The target is bacterial dihydrodipicolinate reductase.

Target sequence: MAERIRVLQYGLGPIGCAVARHVVERPGLELVGGVDIDPAKAGRDVGEVIGLGRPLGFPVAATLARFLERAEADVALHTTHSYFDLFHRQILELLEAGLDVVSSSEELTFPWLAHPEEAAEIDAAARRVGRRVLATGVNPGFLMDFLPLALTAICQQVEHIEVRRVINASNRRGPFQRKIGCGMTVEEFRARVEAGRLGHVGLRESAGMVLHTLGKRWQRYEEKIEPVVAERHFRTAYVEVQPGQVRGLRQEARVYTEEGEFLALTFMALLEAEEEGDTIRLSGRPDLEVRLQGTNGDIATAAILVNAIPRVREAPPGLWTMRDLPVVTVLRDMDNITQPGSCFHDGHRPCAPEGTQPATSHLRRRKFPWNSRY

Starting minibinder: MSDEDYSYANGPFVEKMMKKYLEGYSEEERNKLFFEWRQDSGLTYMMLLEEEDFKDLAEFVKEK

Here is the predicted structure of the unmutated complex.
């Protein structure tokens, strides 16, 4: 009991509420607060706001400063996604308050390509205050970066990596179908892409994590978001799509090295997709293929954010990525985390043996080569 | 930019729409139904919501 990790939920939108509910379910974690700027939430009981069905006995704070007047936390779960500039300031604020941070922000999963100065600032702030930052999620953070990297461990040579995610949008409700462009003209679709209101964020960050880890120098990165144009009529309970209109979207990132295309990341969501699921294909020695079905984006995002907490807290101070940490796993169901020695015949000592310094030393030796140039 | 709509997903617009289309439910029930609807729909929190989406939320609730 004395070893429960005190968690602040920073952002109480629907995802943040789901994440907070998951925290409450975990015996080794204690939800101690919630922060949200929404005036309709400030002052209300956090248990009520997160939909727990019972009070937790403390209010939503409108600001971090208001929370700190009442309570302390060890780690913040940061789910207030916005553009990099806004969440960058929020991360710095949380660090200056002495909290470790686990964030759902896609661009922070590997920020050195697009935001090298801000990444350096976050890293420096974390080191100065003795805290850690990780950003993760299902994608980016796992599917198109960490998982492919883990699979390379059983390859003697890797010449090409392809990751493909395909969603059959016919199985989704109307809002999903409309937001991937179904029923739009191609012109409407392209206008929404240009406005930044359509498409997936994170392919560049996944690509950066993969190439950096494998020591590959890319010569060219290409990313495009294209409509999948209907060649026939499609009809669902929610939309009707004529030939020539948009059936769905295809978003690709490709990375080229001196030896040619090395990485292809594809996200597809379309009506009547012939295959649905996630496929990772490694070409080389040997060729390797893995398929994953059943991933639920919101469930998996809440899971990986919460599951990362112990590994983040064990890391040296700084800004980290999923490839930097010891393996993130499902948390144990867990009186055992709070009872040292319980996992052995004589008790629970090996769960964090002092002889396991390589993880800490290993993290300190991992330099990010591009913190100097990109 | 409209950071409130992105950052918290429960911005003033979303709150207004939930009250309008889920009249007769408590705030706790509305939040729970909203989360269930997002999971069932496959929407990510990055997908901006429009009023038409909340008409579908109302239909989702009727189907339960």
């Amino acid at each position: 009991m004395a070893e429960r990790i005190r968690v602040l939920q920073y952002g109480l939108g629907p995802i943040g509420c789901a994440v907070a509910r998951h925290v409450v379910e975990r015996p080794g974690l204690e939800l101690v607060g919630g922060v949200d700027i929404d005036p309709a939430k400030a002052g209300r009981d956090v248990g009520e706001v997160i939909g727990l069905g019972r009070p937790l006995g403390f209010p939503v704070a409108a600001t971090l400063a208001r929370f700190l007047e009442r309570a302390e936390a060890d780690v913040a779960l940061h789910t207030t996604h916005s553009y990099f500039d806004l969440f960058h300031r929020q991360i710095l604020e949380l660090l200056e308050a002495g909290l470790d941070v686990v964030s759902s922000s896609e661009e922070l999963t590997f920020p050195w390509l697009a935001h090298p100065e801000e990444a350096a600032e976050i890293d420096a702030a974390a080191r100065r205050v003795g805290r850690r930052v990780l950003a993760t999620g299902v994608n980016p953070g796992f599917l198109m970066d960490f998982l492919p990297l883990a699979l390379t461990a059983i390859c003697q040579q890797v010449e090409h990596i392809e990751v493909r995610r395909v969603i059959n949008a016919s199985n989704r409700r109307g809002p999903f179908q409309r937001k991937i462009g179904c029923g739009m003209t191609v012109e409407e679709f392209r206008a929404r892409v240009e406005a930044g209101r359509l498409g997936h964020v994170g392919l560049r960050e996944s690509a950066g994590m993969v190439l950096h880890t494998l020591g590959k120098r890319w010569q060219r990165y290409e990313e495009k978001i294209e409509p999948v144009v209907a060649e026939r009529h499609f009809r669902t309970a929610y939309v009707e799509v004529q030939p020539g209109q948009v059936r769905g979207l295809r978003q690709e990132a490709r990375v080229y090295t001196e030896e040619g295309e090395f990485l292809a990341l594809t996200f597809m969501a379309l009506l009547e997709a012939e295959e649905e699921g996630d496929t990772i294909r490694l070409s080389g020695r040997p060729d390797l293929e893995v398929r994953l079905q059943g991933t639920n984006g919101d469930i998996a995002t809440a899971a990986i954010l919460v599951n990362a907490i112990p590994r983040v807290r064990e890391a040296p101070p700084g800004l980290w990525t999923m490839r930097d940490l010891p393996v993130v796993t499902v948390l144990r169901d867990m009186d055992n985390i709070t009872q040292p020695g319980s996992c052995f015949h004589d008790g629970h000592r090996p769960c964090a043996p002092e002889g396991t310094q390589p993880a800490t030393s290993h993290l300190r030796r991992r330099k990010f080569p591009w913190n100097s140039r990109y | 930019m409209s950071d409130e709509d992105y950052s918290y997903a429960n911005g003033p617009f979303v709150e207004k729409m939930m009250k309008k289309y889920l009249e007769g439910y408590s705030e706790e029930e509305r939040n729970k139904l909203f989360f269930e609807w997002r999971q069932d729909s496959g929407l990510t929190y990055m997908m901006l919501l429009e009023e038409e989406d909340f008409k579908d939320l109302a239909e989702f609730v009727k189907e339960k």

Every structure and outcome here was computed, and nothing was measured in an experiment.

The first trial changed the binder's Ala9 to Met, Asp53 to Glu and Glu63 to Pro. Ala9 had grazed target Gly13 and Pro14, while Asp53 formed salt bridges with target Arg178 and Lys179, and Glu63 with Arg173. The variant ranked lower than the starting design, which remained the template for further substitutions. It could not be placed reliably on the target, perhaps because proline removed a charge or the longer glutamate fitted poorly.

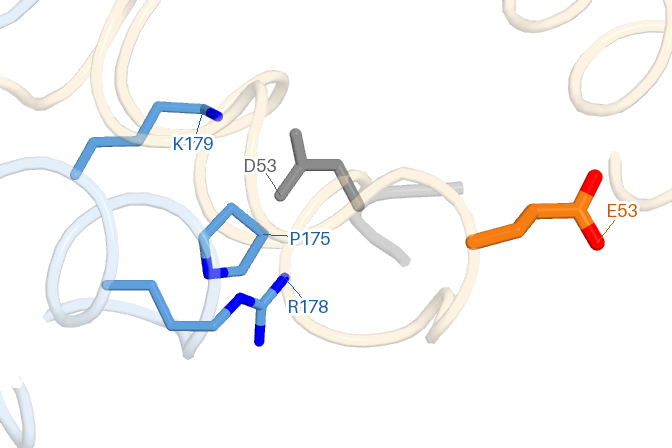
Asp53 to Glu, overlaid on the template's pose near target Pro175, Arg178 and Lys179, with the old side chain gray, the new one orange and target residues blue. In every panel, a dashed line is a polar contact in that particular model; a bond that most other predictions lack is treated as absent in the text.

Trial 2 changed Phe60 to Tyr in the binder's third helix, where the ring lay against target Arg173. The ranking was essentially unchanged, and the template was kept. Tyrosine made the same contact, suggesting that its hydroxyl added little.

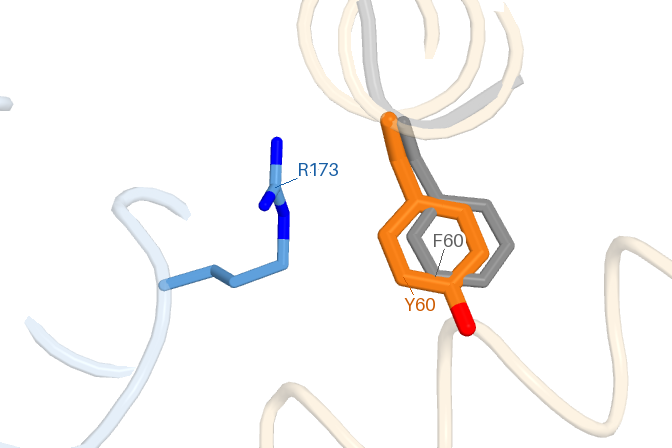
Phe60 to Tyr beside target Arg173.

Trial 3 made two loop substitutions, Ser2 to Lys and Asn10 to Asp. Ser2 had no lasting partner, and Asn10 rested against target Gly13. The modelled interface improved, and this became the template. Asp10 added a hydrogen bond to the Gly13 backbone, while Lys2 found no consistent contact. Elsewhere, binder Phe35, Arg38 and Met46 gained contacts, and Met1 left target Tyr83. Carboxylates accept hydrogen bonds well from backbone amides, making Asp10 the likelier contributor, though it was not tested alone.

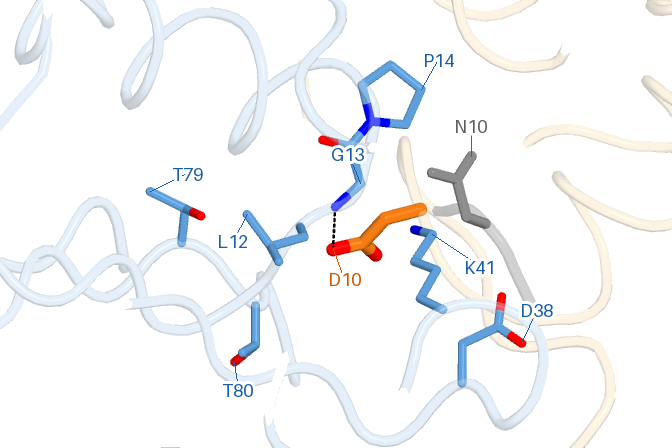
Asn10 to Asp near target Leu12, Gly13 and Pro14.

In trial 4, Met1 to Arg accompanied Met47 to Asp. Met1 now touched target Arg197, and the loop residue Met47 nestled against target Phe176 and Lys179. The calculation strongly disfavored the pair and gave no dependable binding arrangement. Arg1 may have been repelled by Arg197, and aspartate was probably a poor replacement for methionine beside an aromatic ring.

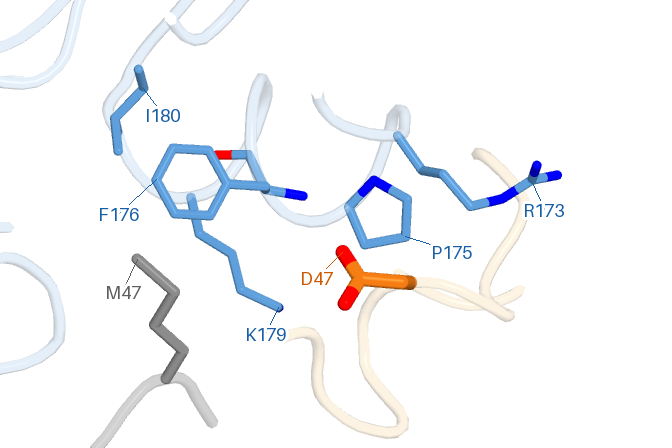
Met47 to Asp, overlaid on the template's pose near target Phe176 and Lys179.

Trial 5 combined Glu27 to Lys, Glu50 to Lys and Phe60 to Tyr. Glu27 had paired with target Arg44, Glu50 with target Arg192 and Arg197, and Phe60 had leaned on Arg173. This design ranked far lower, and its placement was uncertain. Since Tyr60 alone had been neutral, the likely cause was turning one or both salt-bridging glutamates into positive charges facing arginine.

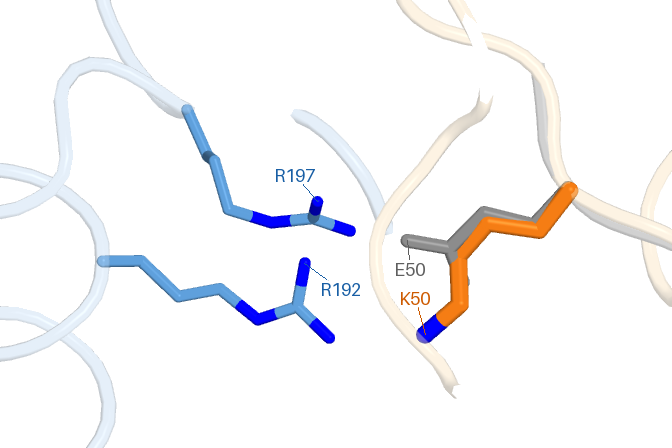
Glu50 to Lys, overlaid on the template's pose near target Arg192 and Arg197.

Trial 6 changed Asp40 to Met, Tyr45 to Asn and Asp53 to Gly. On the target, Asp40 had brushed Arg172 and Arg173, Tyr45 had contacted Ile15, His81 and Ser104, and Asp53 had bridged Arg178 and Lys179. The modelled interface deteriorated sharply, leaving no trustworthy contacts to inspect. Glycine cannot form those salt bridges and tends to loosen helices, while asparagine may have been too short to replace tyrosine.

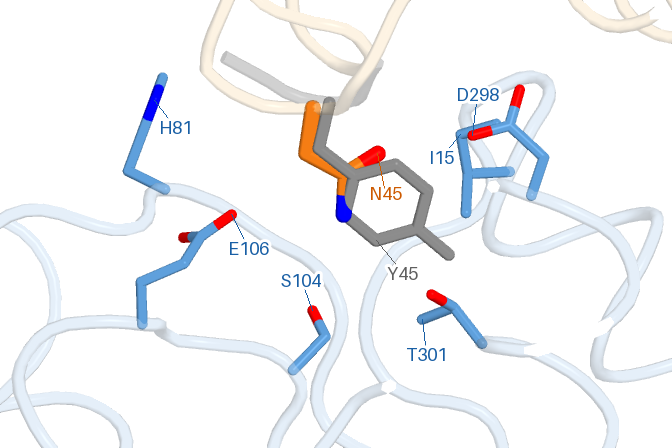
Tyr45 to Asn among target Ile15, His81, Ser104 and Glu106.

Trial 7 brought together Tyr8 to Asn, Phe34 to Leu and Glu63 to Tyr. The old residues had met target His81, Pro14 and Arg173, respectively. The combination was computed to be highly unfavorable, with no clear docking position. Losing two aromatic contacts and a salt bridge could explain this, but their effects could not be separated.

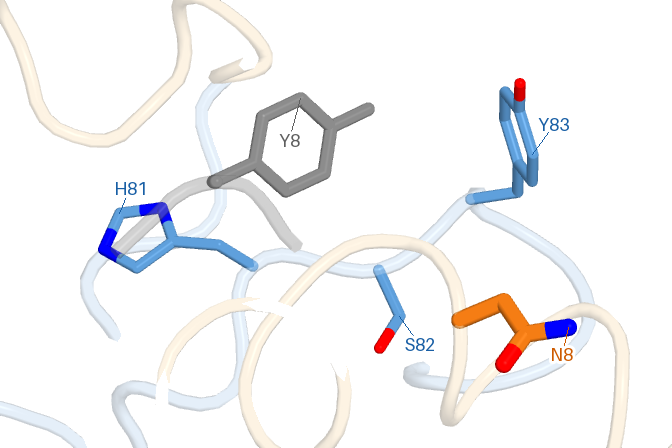
Tyr8 to Asn, overlaid on the template's pose near target His81, Ser82 and Tyr83.

Trial 8 changed Lys19 to Val, Gly42 to Trp and Met47 to Thr. Lys19 had only skimmed target Ala40, and Gly42 target Arg172 and Phe176, whereas Met47 sat against Phe176 and Lys179. The variant ranked lower and could not be positioned with confidence. Tryptophan may have strained the binder's loop, or threonine may have lacked methionine's nonpolar reach.

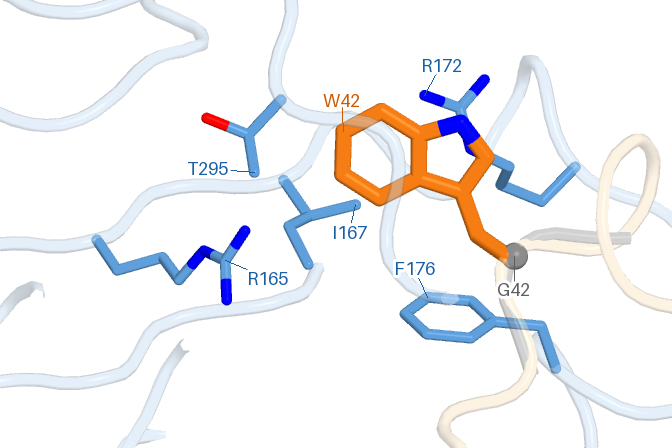
Gly42 to Trp near target Arg172 and Phe176.

Trial 9 introduced Asp3 to Glu, Gly11 to Glu and Glu50 to Asp. Asp3 had lightly touched target Tyr83, Gly11 had no regular partner, and Glu50 had engaged target Arg192 and Arg197. The calculation disfavored this set and left its binding geometry unresolved. Possibly the shorter Asp50 reached the arginines less easily, or the loop needed glycine's flexibility at position 11.

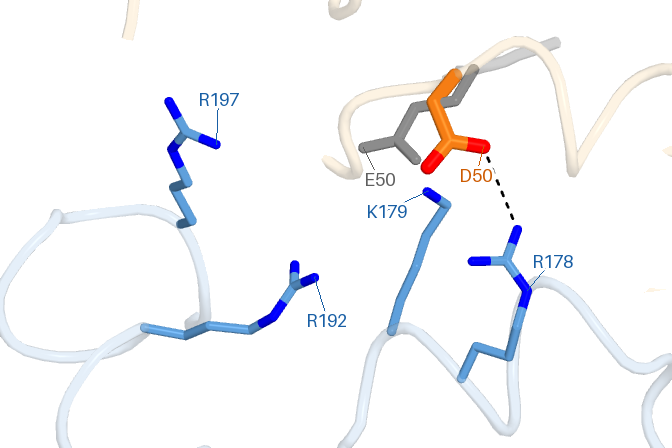
Glu50 to Asp near target Arg192 and Arg197.

Trial 10 paired Tyr8 to Asn with Glu15 to Trp. Tyr8 had lain against target His81, and Glu15, in the first helix, sat near the like charge of target Asp38. The design ranked far lower, without a credible placement. Any relief of repulsion was apparently outweighed by tryptophan's bulk or the missing tyrosine. Both Asn8 variants had fared badly, though each carried other substitutions.

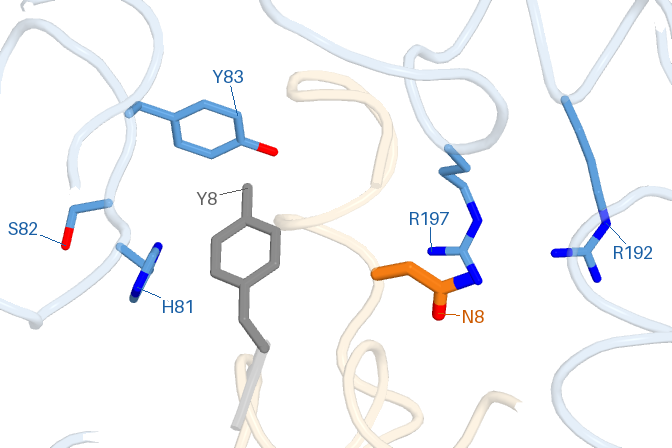
Tyr8 to Asn, overlaid on the template's pose near target His81, Tyr83 and Arg197.

Trial 11 changed only Phe35 to Leu, in the second helix, where the ring touched target Ile15, Ala18 and Asp298. The modelled interface improved greatly, and leucine entered the template. It settled against target Pro14 and Ile15, while binder Asn31 traded a hydrogen bond to the target's Val49 backbone for contact with Pro14. The smaller hydrophobic side chain may have seated the helix better, although binder Arg38 and Glu50 also lost interactions, so the contacts did not fully explain the gain.

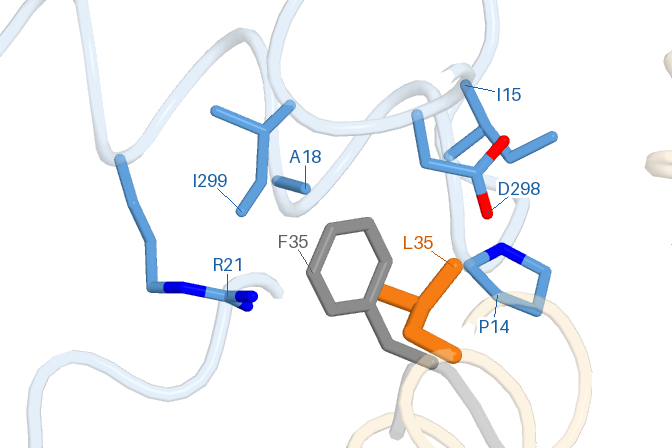
Phe35 to Leu among target Pro14, Ile15, Ala18 and Asp298.

Trial 12 tested Asp56 to Val in the third helix. The aspartate had formed a salt bridge with target Arg173 and touched Pro175. This substitution was computed to be unfavorable. Valine kept the proline contact but lost the arginine, and the binder shifted, bringing its Asp3 to target His81 and taking its Leu35 and Tyr45 off target Ile15. The salt bridge probably helped hold the binder's orientation.

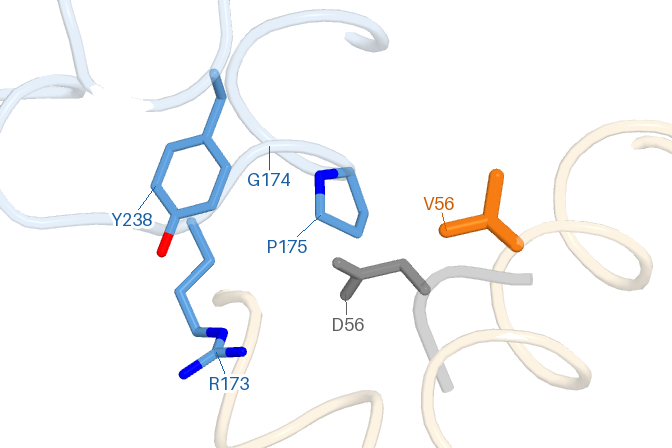
Asp56 to Val beside target Arg173 and Pro175.

In trial 13, Arg38 to Met came with Met46 to Asp. Arg38 had made a salt bridge with target Asp298, while Met46 had only glancing contact with target Glu106 and Val201. The pair ranked far lower and yielded no reliable complex. Removing a positive charge and adding a negative one near acidic target residues may have upset the local charge balance.

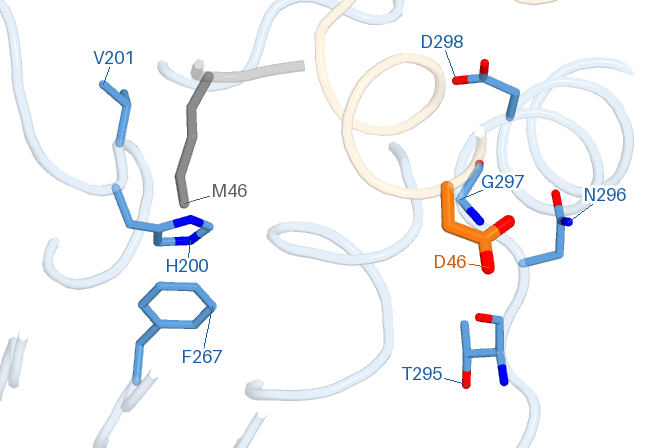
Met46 to Asp, overlaid on the template's pose near target His200, Val201 and Asp298.

Trial 14 combined Glu27 to Gln, Tyr45 to Lys and Met46 to Asp. On the target, Glu27 had paired with Arg44, Tyr45 had touched Ile15, His81 and Thr301, and Met46 had grazed Glu106 and Val201. The calculation favored the trio, and all three joined the template.

Gln27 hydrogen-bonded to target Arg44 and the Val49 backbone, while binder Glu28 took up a salt bridge with Arg44. Lys45 kept contact with target Ile15, hydrogen-bonded to the Ser104 backbone and formed a salt bridge with Glu106. Asp46 hydrogen-bonded to target His200 and the Val201 backbone. Its acceptance here suggested that trial 13 had suffered from losing Arg38, or that Asp46 needed positive neighbors such as Lys45.

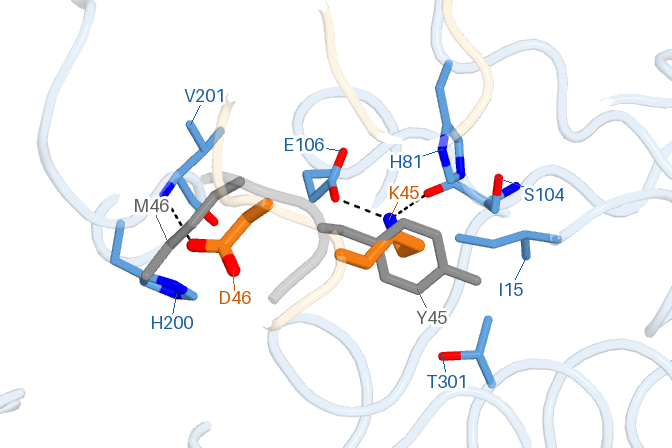
Tyr45 to Lys and Met46 to Asp near target Ile15, Ser104, Glu106, His200 and Val201.

Trial 15 changed Met1 to His and Gln39 to Ser, residues that had scarcely reached target Tyr83 and Gly297, respectively. The design ranked about level with the template, which was retained. Neither new side chain held a contact, and despite small rearrangements elsewhere, both positions seemed peripheral.

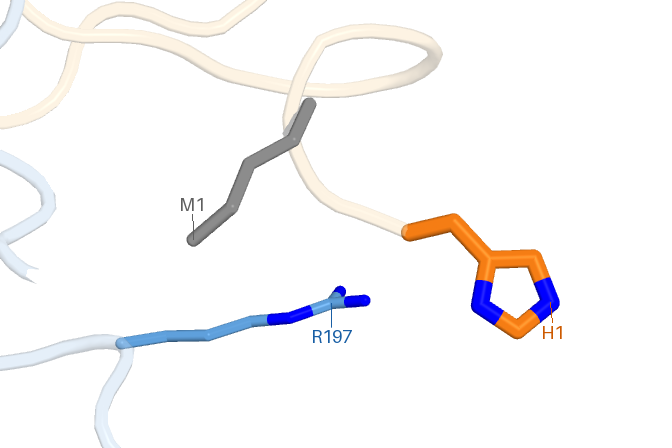
Met1 to His near target Arg197, with the template overlaid on the variant's pose.

The best design overall came from trial 14. It carried Ser2 to Lys, Asn10 to Asp, Glu27 to Gln, Phe35 to Leu, Tyr45 to Lys and Met46 to Asp, and ranked far higher than the start, with a confidently predicted interface.

Final sequence: MKDEDYSYADGPFVEKMMKKYLEGYSQEERNKLFLEWRQDSGLTKDMLLEEEDFKDLAEFVKEK

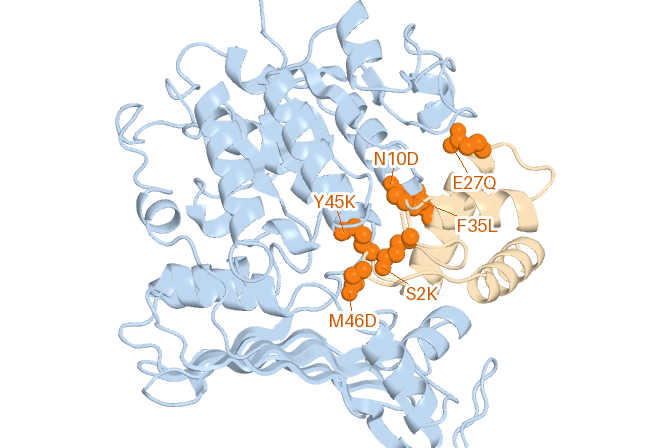
The final complex, with the target pale blue, the binder pale orange and side chains that differ from the start as orange spheres.

For this target, the predictions favored acidic binder residues facing its basic surface: Glu50 toward Arg192 and Arg197, Asp53 toward Arg178 and Lys179, Asp56 and Glu63 toward Arg173, and Glu28 toward Arg44. Positive side chains suited the acidic sites, with binder Arg38 at target Asp298 and Lys45 at Glu106. Short hydrogen-bond acceptors, binder Asp10 and Asp46, engaged the target's backbone.

Nonpolar contacts centered on two patches. Binder Phe34 and Leu35 covered target Pro14, while binder Trp37, Leu43 and Met47 covered the surface around target Pro175 and Phe176.

The clearest preferences, each isolated by a single substitution, were for leucine over phenylalanine at binder position 35 and aspartate over valine at 56. The combined trials argued more tentatively against putting lysines opposite target arginines, shrinking the aromatics at 8 and 34, placing short polar residues at 47, or removing the charges at 38 and 53.